# Substitutions in an antibody Fv against a DUF1508 protein

The binder, an antibody Fv, covers a stretch of β-strands and adjoining loops on a DUF1508 domain-containing protein from Cytophagales. This surface offers arginines, glutamates and exposed phenylalanines. All structures and binding outcomes here are computed, and none has been measured.

Target sequence: MGKFKVFKSTVNQQYFFRFNASNGEQILSSEMYTTKQNCYNGIAAVKSRAPYDSAYLRIDNPLDYRFNMISTNYQVIARSSEGYTTKVNRENAIGVVKNEAPTAPIEDLS

Starting Fv: VH: EVQLVESGGGLIQPGGSLRLSCAASGFTLDKYRMSWVRQAPGKGLEWVSVIKVSGRIYYADSVKGRFTISRDNSKNTLYLQMSSLRAEDTAVYYCARTDDNDSEYWGQGTMVTVSS VL: DIQMTQSPFTLSASVGDRVTITCRASQSIYNDLNWYQQKPGKAPKLLIYAAFILQSGVPSRFSGSESGTDFTLTISSLQPEDFATYYCQQEYSIKWTFGQGTKVEIK

Co-folded model of the target and the binder:
């Protein structure tokens, strides 16, 4: 089962999340949030946007294919945690997000 | 208790081959990202290879084509098959569980010396 | 490849000192940076991940920070067990790279 993990920085008291696929691989990394509620709102945005291909902005560089997830008002809500060496591998990672993120539980590690 | 124990290091001539083993206990090896990292005597750390849970494999450019990472899930053991060894491959080789969930464990290392 | 430039290479300090080690990435790596401690003859030990999150069991005198591509490890009050070599490491790329290390020595 895929999983969101919430972390808190002890230095600046900010929050961020990561999304791990059911096989444990990290696929998404968020920006920093000043409040835990905003971090949870970011997760909710990922969950609601995940099924729609329009939520994925693809970034093509040779041997470093990445993507950002965007909200309906074009704000970046998460980035791919790694670069993929092929477009096929990036598209497979997007497919995992589409399938697993909407129902993934949250593990709050903050 | 999670443990990683490397073995198979030794003295080998340039051009030779050697297989390192990393026996895992306390966890199921194929459920985690596993890495090899090396350290030449008196030098810093250098990443060598990774095998991801999915089975995807990546190598440092300095070893690509010469080293092969693999795992034997029935023995819960990670391997590094090294061939065409060079003097610059002389190092302590560590295996590590370096998965994305922020848990990280390292073995004690095994020394490989490549010298004529 | 992403180069990690660590400074200083060697640092002499006394118990109780505040110690600061810096690491600069050659490109944006977001917060995908780890700090390791290594004592002679031992494997590296993860201290900090995601630039500023302490690994479980690591004393609170250790902290990490970032500003753009500059990353800092701080030891607020150096203890005898903190004399070691410290490495930064980026994991933004699957081809991980380490800084060259900073040896913290007793003055």
């Amino acid at each position: 089962m895929g999983k969101f993990k919430v972390f808190k920085s002890t230095v600046n008291q900010q929050y961020f999340f990561r999304f791990n696929a059911s096989n444990g691989e990290q696929i998404l990394s968020s920006e920093m949030y000043t409040t835990k509620q905003n971090c949870y709102n970011g997760i909710a945005a990922v969950k609601s946007r995940a099924p729609y291909d329009s939520a994925y902005l693809r970034i093509d560089n040779p041997l470093d294919y990445r993507f950002n997830m965007i909200s309906t008002n074009y704000q970046v809500i998460a980035r791919s945690s790694e670069g993929y060496t092929t477009k096929v591998n990036r598209e497979n990672a997007i497919g995992v997000v589409k399938n697993e993120a909407p129902t993934a539980p949250i593990e709050d590690l903050s | 208790e999670v443990q990683l124990v490397e073995s198979g290091g030794g003295l080998i001539q340039p051009g030779g081959s050697l297989r390192l083993s990393c026996a895992a206990s306390g966890f199921t090896l194929d459920k985690y990202r596993m890495s090899w990292v090396r350290q030449a005597p008196g030098k810093g750390l250098e990443w060598v290879s990774v095998i991801k849970v999915s089975g995807r494999i990546y190598y440092a450019d300095s070893v690509k084509g010469r080293f092969t990472i693999s795992r034997d899930n029935s023995k819960n053991t990670l391997y590094l098959q090294m061939s065409s060894l060079r003097a610059e491959d002389t190092a302590v080789y560590y295996c590590a569980r370096t998965d994305d969930n922020d848990s990280e464990y390292w073995g004690q290392g095994t020394m490989v010396t490549v010298s004529s | 490849d992403i180069q990690m430039t660590q400074s200083p290479f060697t640092l002499s300090a006394s118990v109780g000192d505040r110690v600061t080690i810096t690491c600069r990435a050659s490109q944006s790596i977001y917060n995908d940076l780890n700090w390791y401690q290594q004592k002679p003859g031992k494997a590296p030990k993860l201290l900090i991940y995601a630039a500023f999150i302490l690994q479980s069991g690591v004393p609170s005198r250790f902290s990490g920070s970032e500003s753009g591509t500059d990353f800092t490890l701080t030891i607020s009050s150096l203890q005898p067990e903190d004399f070691a070599t410290y490495y930064c490491q980026q994991e933004y790329s699957i081809k991980w790279t380490f800084g060259q290390g900073t040896k913290v020595e007793i003055k």

Numbering is sequential along each chain, and binder residues are labelled heavy or light. Initially, heavy CDR-H2 meets target E25 and E82, while the light chain covers target F7, F16, R18, R66 and R79. Each mutant is built on, and compared with, the current lead.

## Heavy V53A + light I94T

Heavy V53 in CDR-H2 rests against target N23, and light I94 in CDR-L3 grazes target E82. Predicted affinity improves, and this mutant becomes the current lead. Heavy A53 only brushes target N23 and E25, and light T94 brushes target E82 and G83. Less hydrophobic bulk may suit these polar loops, but neither substitution is tested alone.

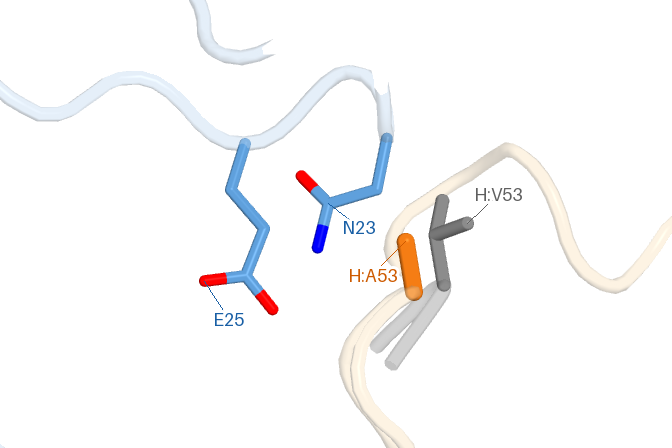
Heavy V53A near target N23 and E25, with the old side chain gray, the new one orange and target residues blue. Each close-up shows one of several predicted models, with close polar atoms joined by dashes; the discussion ignores those that don't recur across predictions.

## Light S93D

Light S93 in CDR-L3 makes only glancing contact with target R66. The mutant is predicted to be a worse binder and is dropped. The aspartate remains just as marginal and forms no salt bridge. The contacts do not explain the loss, but a nearby opposite charge is evidently no guarantee of pairing.

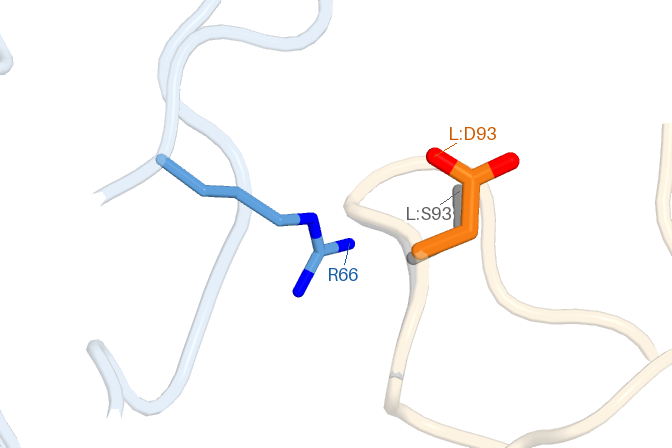
Light S93D beside target R66.

## Light I53V + Y92W + K95R

Light I53 in CDR-L2 lies against target F16. In CDR-L3, light Y92 packs against target R66 and hydrogen-bonds to it through backbone and side chain, while light K95 has no steady partner. Under these substitutions, computed affinity falls sharply, and the lead stands. No reliable bound structure emerges, so the cause cannot be assigned.

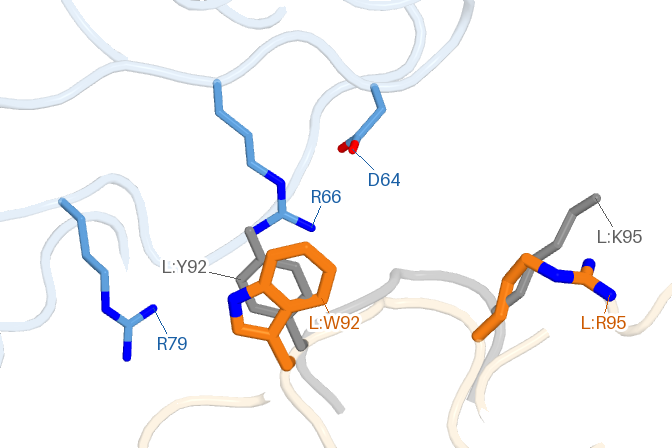
Light Y92W and K95R, with target D64, R66 and R79.

## Heavy Y58G + light Y92L + S93I

Heavy Y58 in CDR-H2 leans on target T85, light Y92 holds target R66, and light S93 skims that arginine. Should these substitutions be made, recognition is expected to deteriorate greatly, so none is kept. The binding mode again becomes uncertain. Removing two aromatic rings from the interface is a plausible cause.

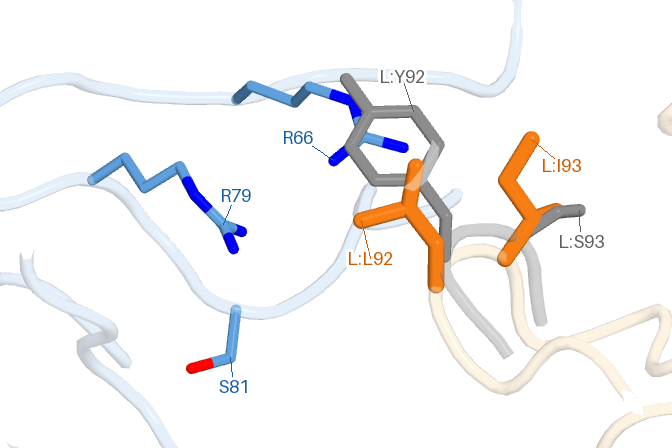
Light Y92L and S93I, with target R66, R79 and S81.

## Heavy A53Q + R56K + D100Y

Heavy A53 brushes target N23 and E25. Its CDR-H2 neighbour, heavy R56, forms a salt bridge with target E25 and packs against target Y84. Heavy D100 in CDR-H3 grazes target F7, R18 and Q26.

Predicted binding is about the same, and the lead is retained. Heavy Q53 packs against target N23 and E25 and bonds to the target G24 backbone, and heavy Y100 contacts target Q26. Heavy K56 loses the salt bridge and merely skims target N89. Gains and losses may cancel.

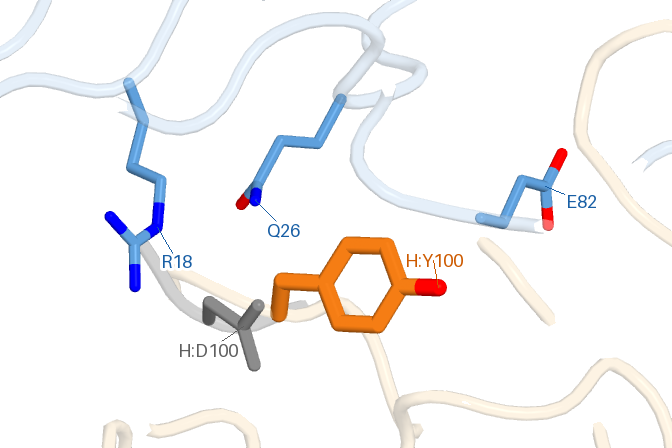
Heavy D100Y, with target R18, Q26 and E82.

## Heavy D30K

Heavy D30 in CDR-H1 has no steady target contact. Predicted affinity is essentially unaltered, and the lead stays. The lysine finds no partner either, which probably explains why reversing the charge matters so little.

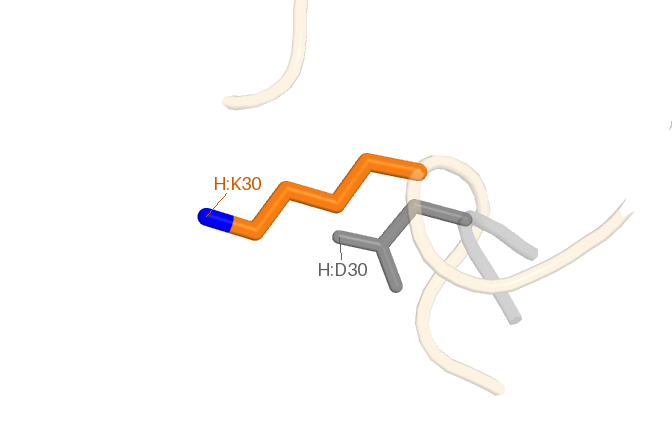
Heavy D30K, with no target residue close enough to draw.

## Heavy K52Y + N101S + light K95S

Heavy K52 in CDR-H2 lies against target E25 and forms a salt bridge with target E82. Heavy N101 in CDR-H3 packs against target K5 and F7 and hydrogen-bonds to target N20. Light K95 has no stable contact.

The mutant is modelled as a worse binder and is set aside. Heavy Y52 contacts both glutamates but replaces the salt bridge with a hydrogen bond, and heavy S101 only grazes target K5. Light S95 stays unengaged, while light T94 settles against target G83. Either heavy substitution could account for the loss.

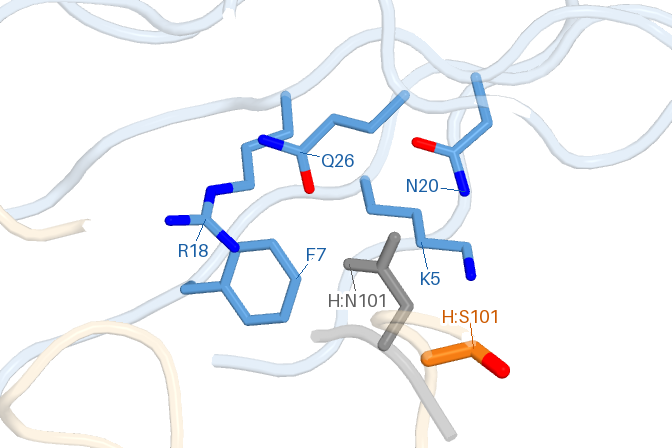
Heavy N101S, with target K5, F7, R18, N20 and Q26.

## Heavy N101D

Heavy N101 again starts against target K5 and F7, bonded to target N20. Under this substitution, predicted affinity drops steeply, and asparagine stays. No dependable complex is obtained. Aspartate has nearly the same shape but adds a charge and cannot donate a side-chain hydrogen bond, which suggests that the amide matters.

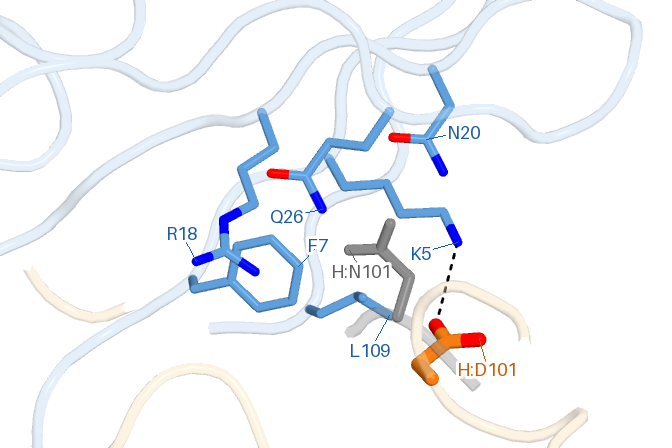
Heavy N101D, with target K5, F7, R18, N20, Q26 and L109.

## Heavy D30K + D99S + light Y92W

Heavy D30 has no partner, heavy D99 in CDR-H3 brushes target G24, and light Y92 packs against and bonds to target R66. With these substitutions, recognition is expected to improve greatly, and all three enter the current lead.

Light W92 keeps the packing and backbone bond to target R66 but loses the side-chain bond. Heavy K30 and S99 make no steady contact, and light N31 gains a hydrogen bond to target R18. The broader ring may suit the arginine, or removing acid near the target's glutamates may help. Heavy D30K was neutral alone, but the credit cannot be divided further. Light Y92W is clearly tolerated in this combination, despite its earlier result.

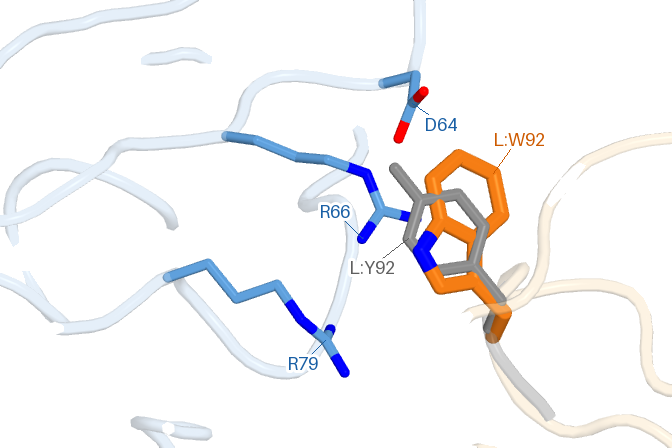
Light Y92W, with target D64, R66 and R79.

## Heavy A53V + D100E + N101D

In the current lead, heavy A53 skims target N23 and E25, heavy D100 rests on target Q26, and heavy N101 lightly contacts target K5 and N20. The mutant is predicted to bind more loosely and is not kept.

Heavy V53 packs more closely and makes a backbone bond to target E25, which heavy K52 no longer packs against. Heavy E100 remains on target Q26, and heavy D101 forms a salt bridge with target K5. Despite that bridge, heavy N101D is the leading suspect, given its effect alone.

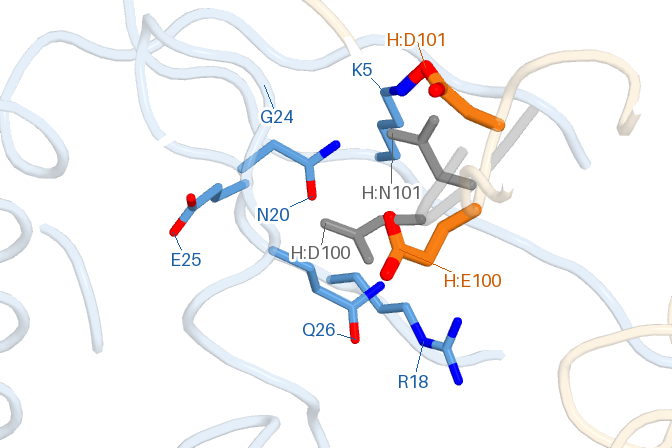
Heavy N101D and D100E, with target K5, R18, N20, G24, E25 and Q26.

## Heavy D100E

Heavy D100 rests on target Q26. Predicted affinity improves, making this mutant the current lead. Heavy E100 bonds to the target Q26 backbone, packs against target E25 and uses its own backbone to bond to target N20. Heavy N101 also gains a bond to target N20. The extra methylene probably lets the carboxylate reach its partner while the loop seats more closely.

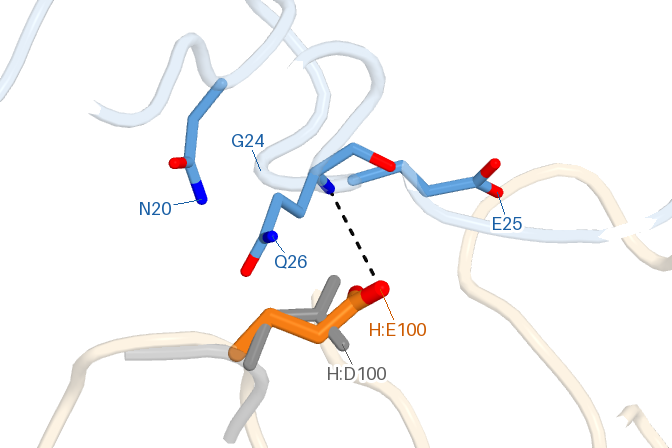
Heavy D100E, with target N20, G24, E25 and Q26.

## Heavy K52Y + E100Y + S103R

Heavy K52 pairs with target E82, heavy E100 engages target N20, E25 and Q26, and heavy S103 in CDR-H3 has no steady partner. The mutant is computed to be a far worse binder, so the lead holds.

Heavy Y52 again trades the salt bridge for a hydrogen bond, and heavy R103 stays unengaged. Heavy Y100 packs without hydrogen-bonding, and heavy N101 loses its bonds to target K5, R18 and N20. Tyrosine at heavy 100 appeared earlier in a neutral mutant, but may cost more now that there is a polar network to disrupt.

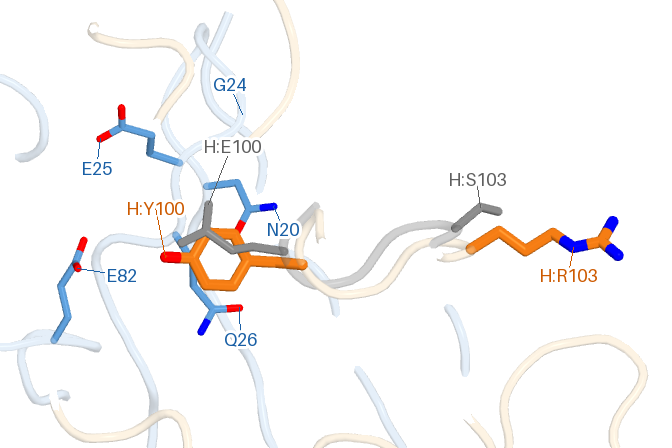
Heavy E100Y and S103R, with target N20, G24, E25, Q26 and E82.

## Heavy S54L + R56Y + light F52A

Heavy S54 in CDR-H2 bonds to target E25 through backbone and hydroxyl. Heavy R56 now bridges target E25 and E82 and packs against target Y84 and N89. Light F52 in CDR-L2 covers target S9 and M32.

Under these substitutions, modelled affinity falls sharply, and none is carried forward. Heavy L54 only grazes target N23, and light A52 only target S9. Heavy Y56 contacts target N89 and bonds to target N92, but the salt bridges vanish. Heavy E100 also loses hold of target N20 and E25. The loosened grip on target E25 probably contributes.

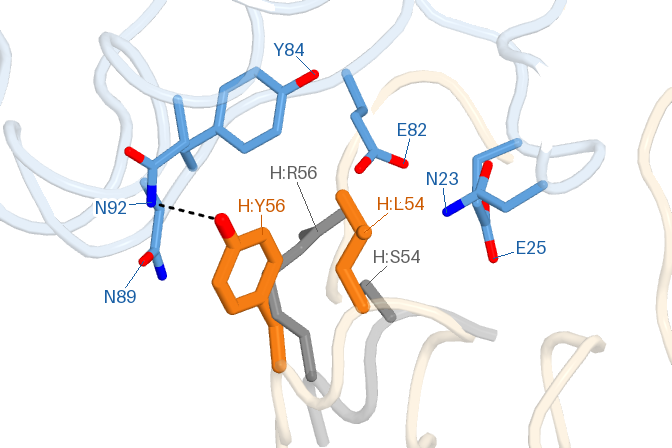
Heavy R56Y and S54L, with target N23, E25, E82, Y84, N89 and N92.

## Heavy S54G + E100D

Heavy S54 bonds to target E25, while heavy E100 packs against it and bonds to target N20 and Q26. Should both be replaced, recognition is expected to deteriorate greatly, so the lead is unchanged.

Heavy G54 retains only the backbone bond. Heavy D100 keeps its bonds but no longer packs against target E25, and heavy N101 releases target N20, although light N31 gains a bond to target R79. Undoing the favourable heavy D100E likely explains part of the loss, and the missing hydroxyl may add to it.

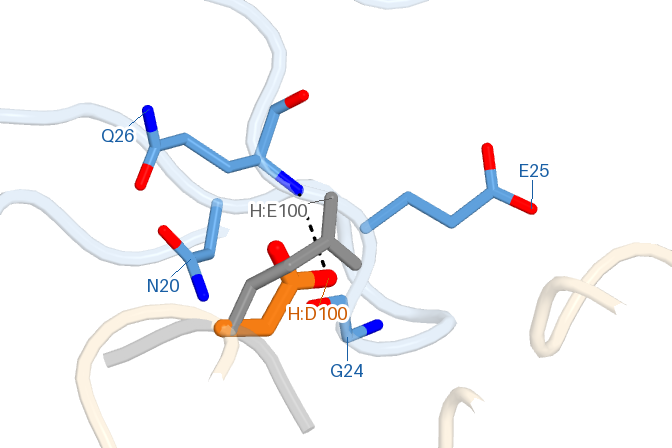
Heavy E100D, with target N20, G24, E25 and Q26.

## Heavy A53Q + R56G + light T94R

Heavy A53 skims target N23 and E25, heavy R56 bridges target E25 and E82, and light T94 brushes target G83. The mutant is predicted to bind more loosely than the current lead and is dropped.

Heavy Q53 packs against target N23 and E25 and bonds to the former's backbone. Light R94 reaches target T85 and the target L63 backbone, but heavy G56 has no steady contact. The new interactions apparently fail to repay the lost salt bridges and packing.

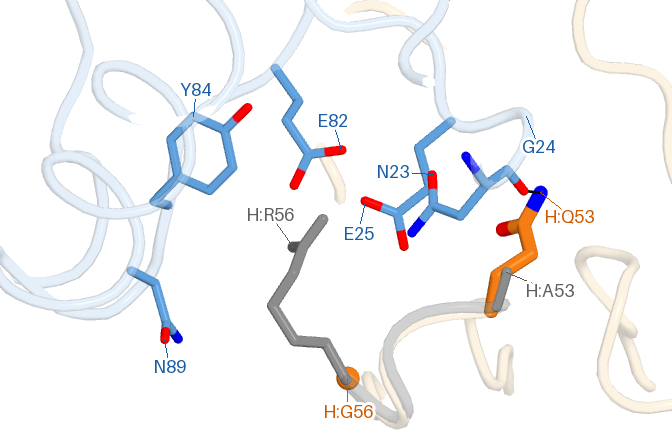
Heavy A53Q and R56G, with target N23, G24, E25, E82, Y84 and N89.

## The resulting design

The best design carries heavy D30K + V53A + D99S + D100E and light Y92W + I94T. Its interface is confidently modelled, and it is predicted to bind far better than the starting Fv.

Final Fv: VH: EVQLVESGGGLIQPGGSLRLSCAASGFTLKKYRMSWVRQAPGKGLEWVSVIKASGRIYYADSVKGRFTISRDNSKNTLYLQMSSLRAEDTAVYYCARTSENDSEYWGQGTMVTVSS VL: DIQMTQSPFTLSASVGDRVTITCRASQSIYNDLNWYQQKPGKAPKLLIYAAFILQSGVPSRFSGSESGTDFTLTISSLQPEDFATYYCQQEWSTKWTFGQGTKVEIK

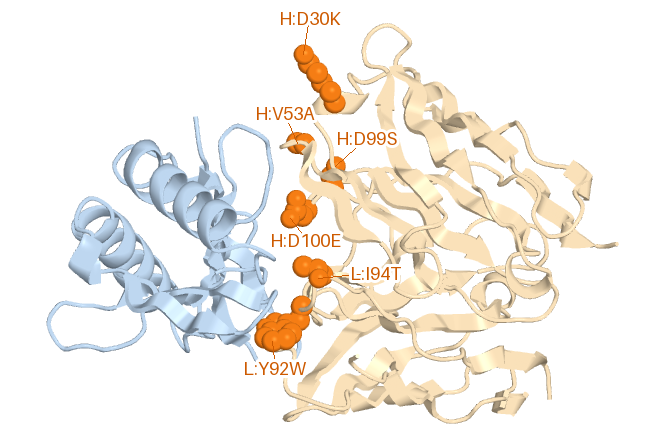
The final complex, with the target pale blue, the binder pale orange and side chains that differ from the start as orange spheres.

## What this target wants

At target E25 and E82, the predictions favour positive side chains at heavy 52 and 56 and a small hydroxyl at heavy 54, although these positions are only changed in combinations. Around target N20 and Q26, single substitutions support glutamate over aspartate at heavy 100 and the neutral amide of asparagine at heavy 101.

The favoured light chain places a large aromatic ring at light 92 against target R66. It also retains light D32, paired with target R18 and R79, and light Y49, A50 and I53 over target F7 and F16, though these contacts are largely untested.

The predictions argue against aspartate at heavy 101 or light 93, against stripping aromatic rings from the interface, and against replacing the polar contacts to target E25 and E82 with hydrophobic bulk or glycine.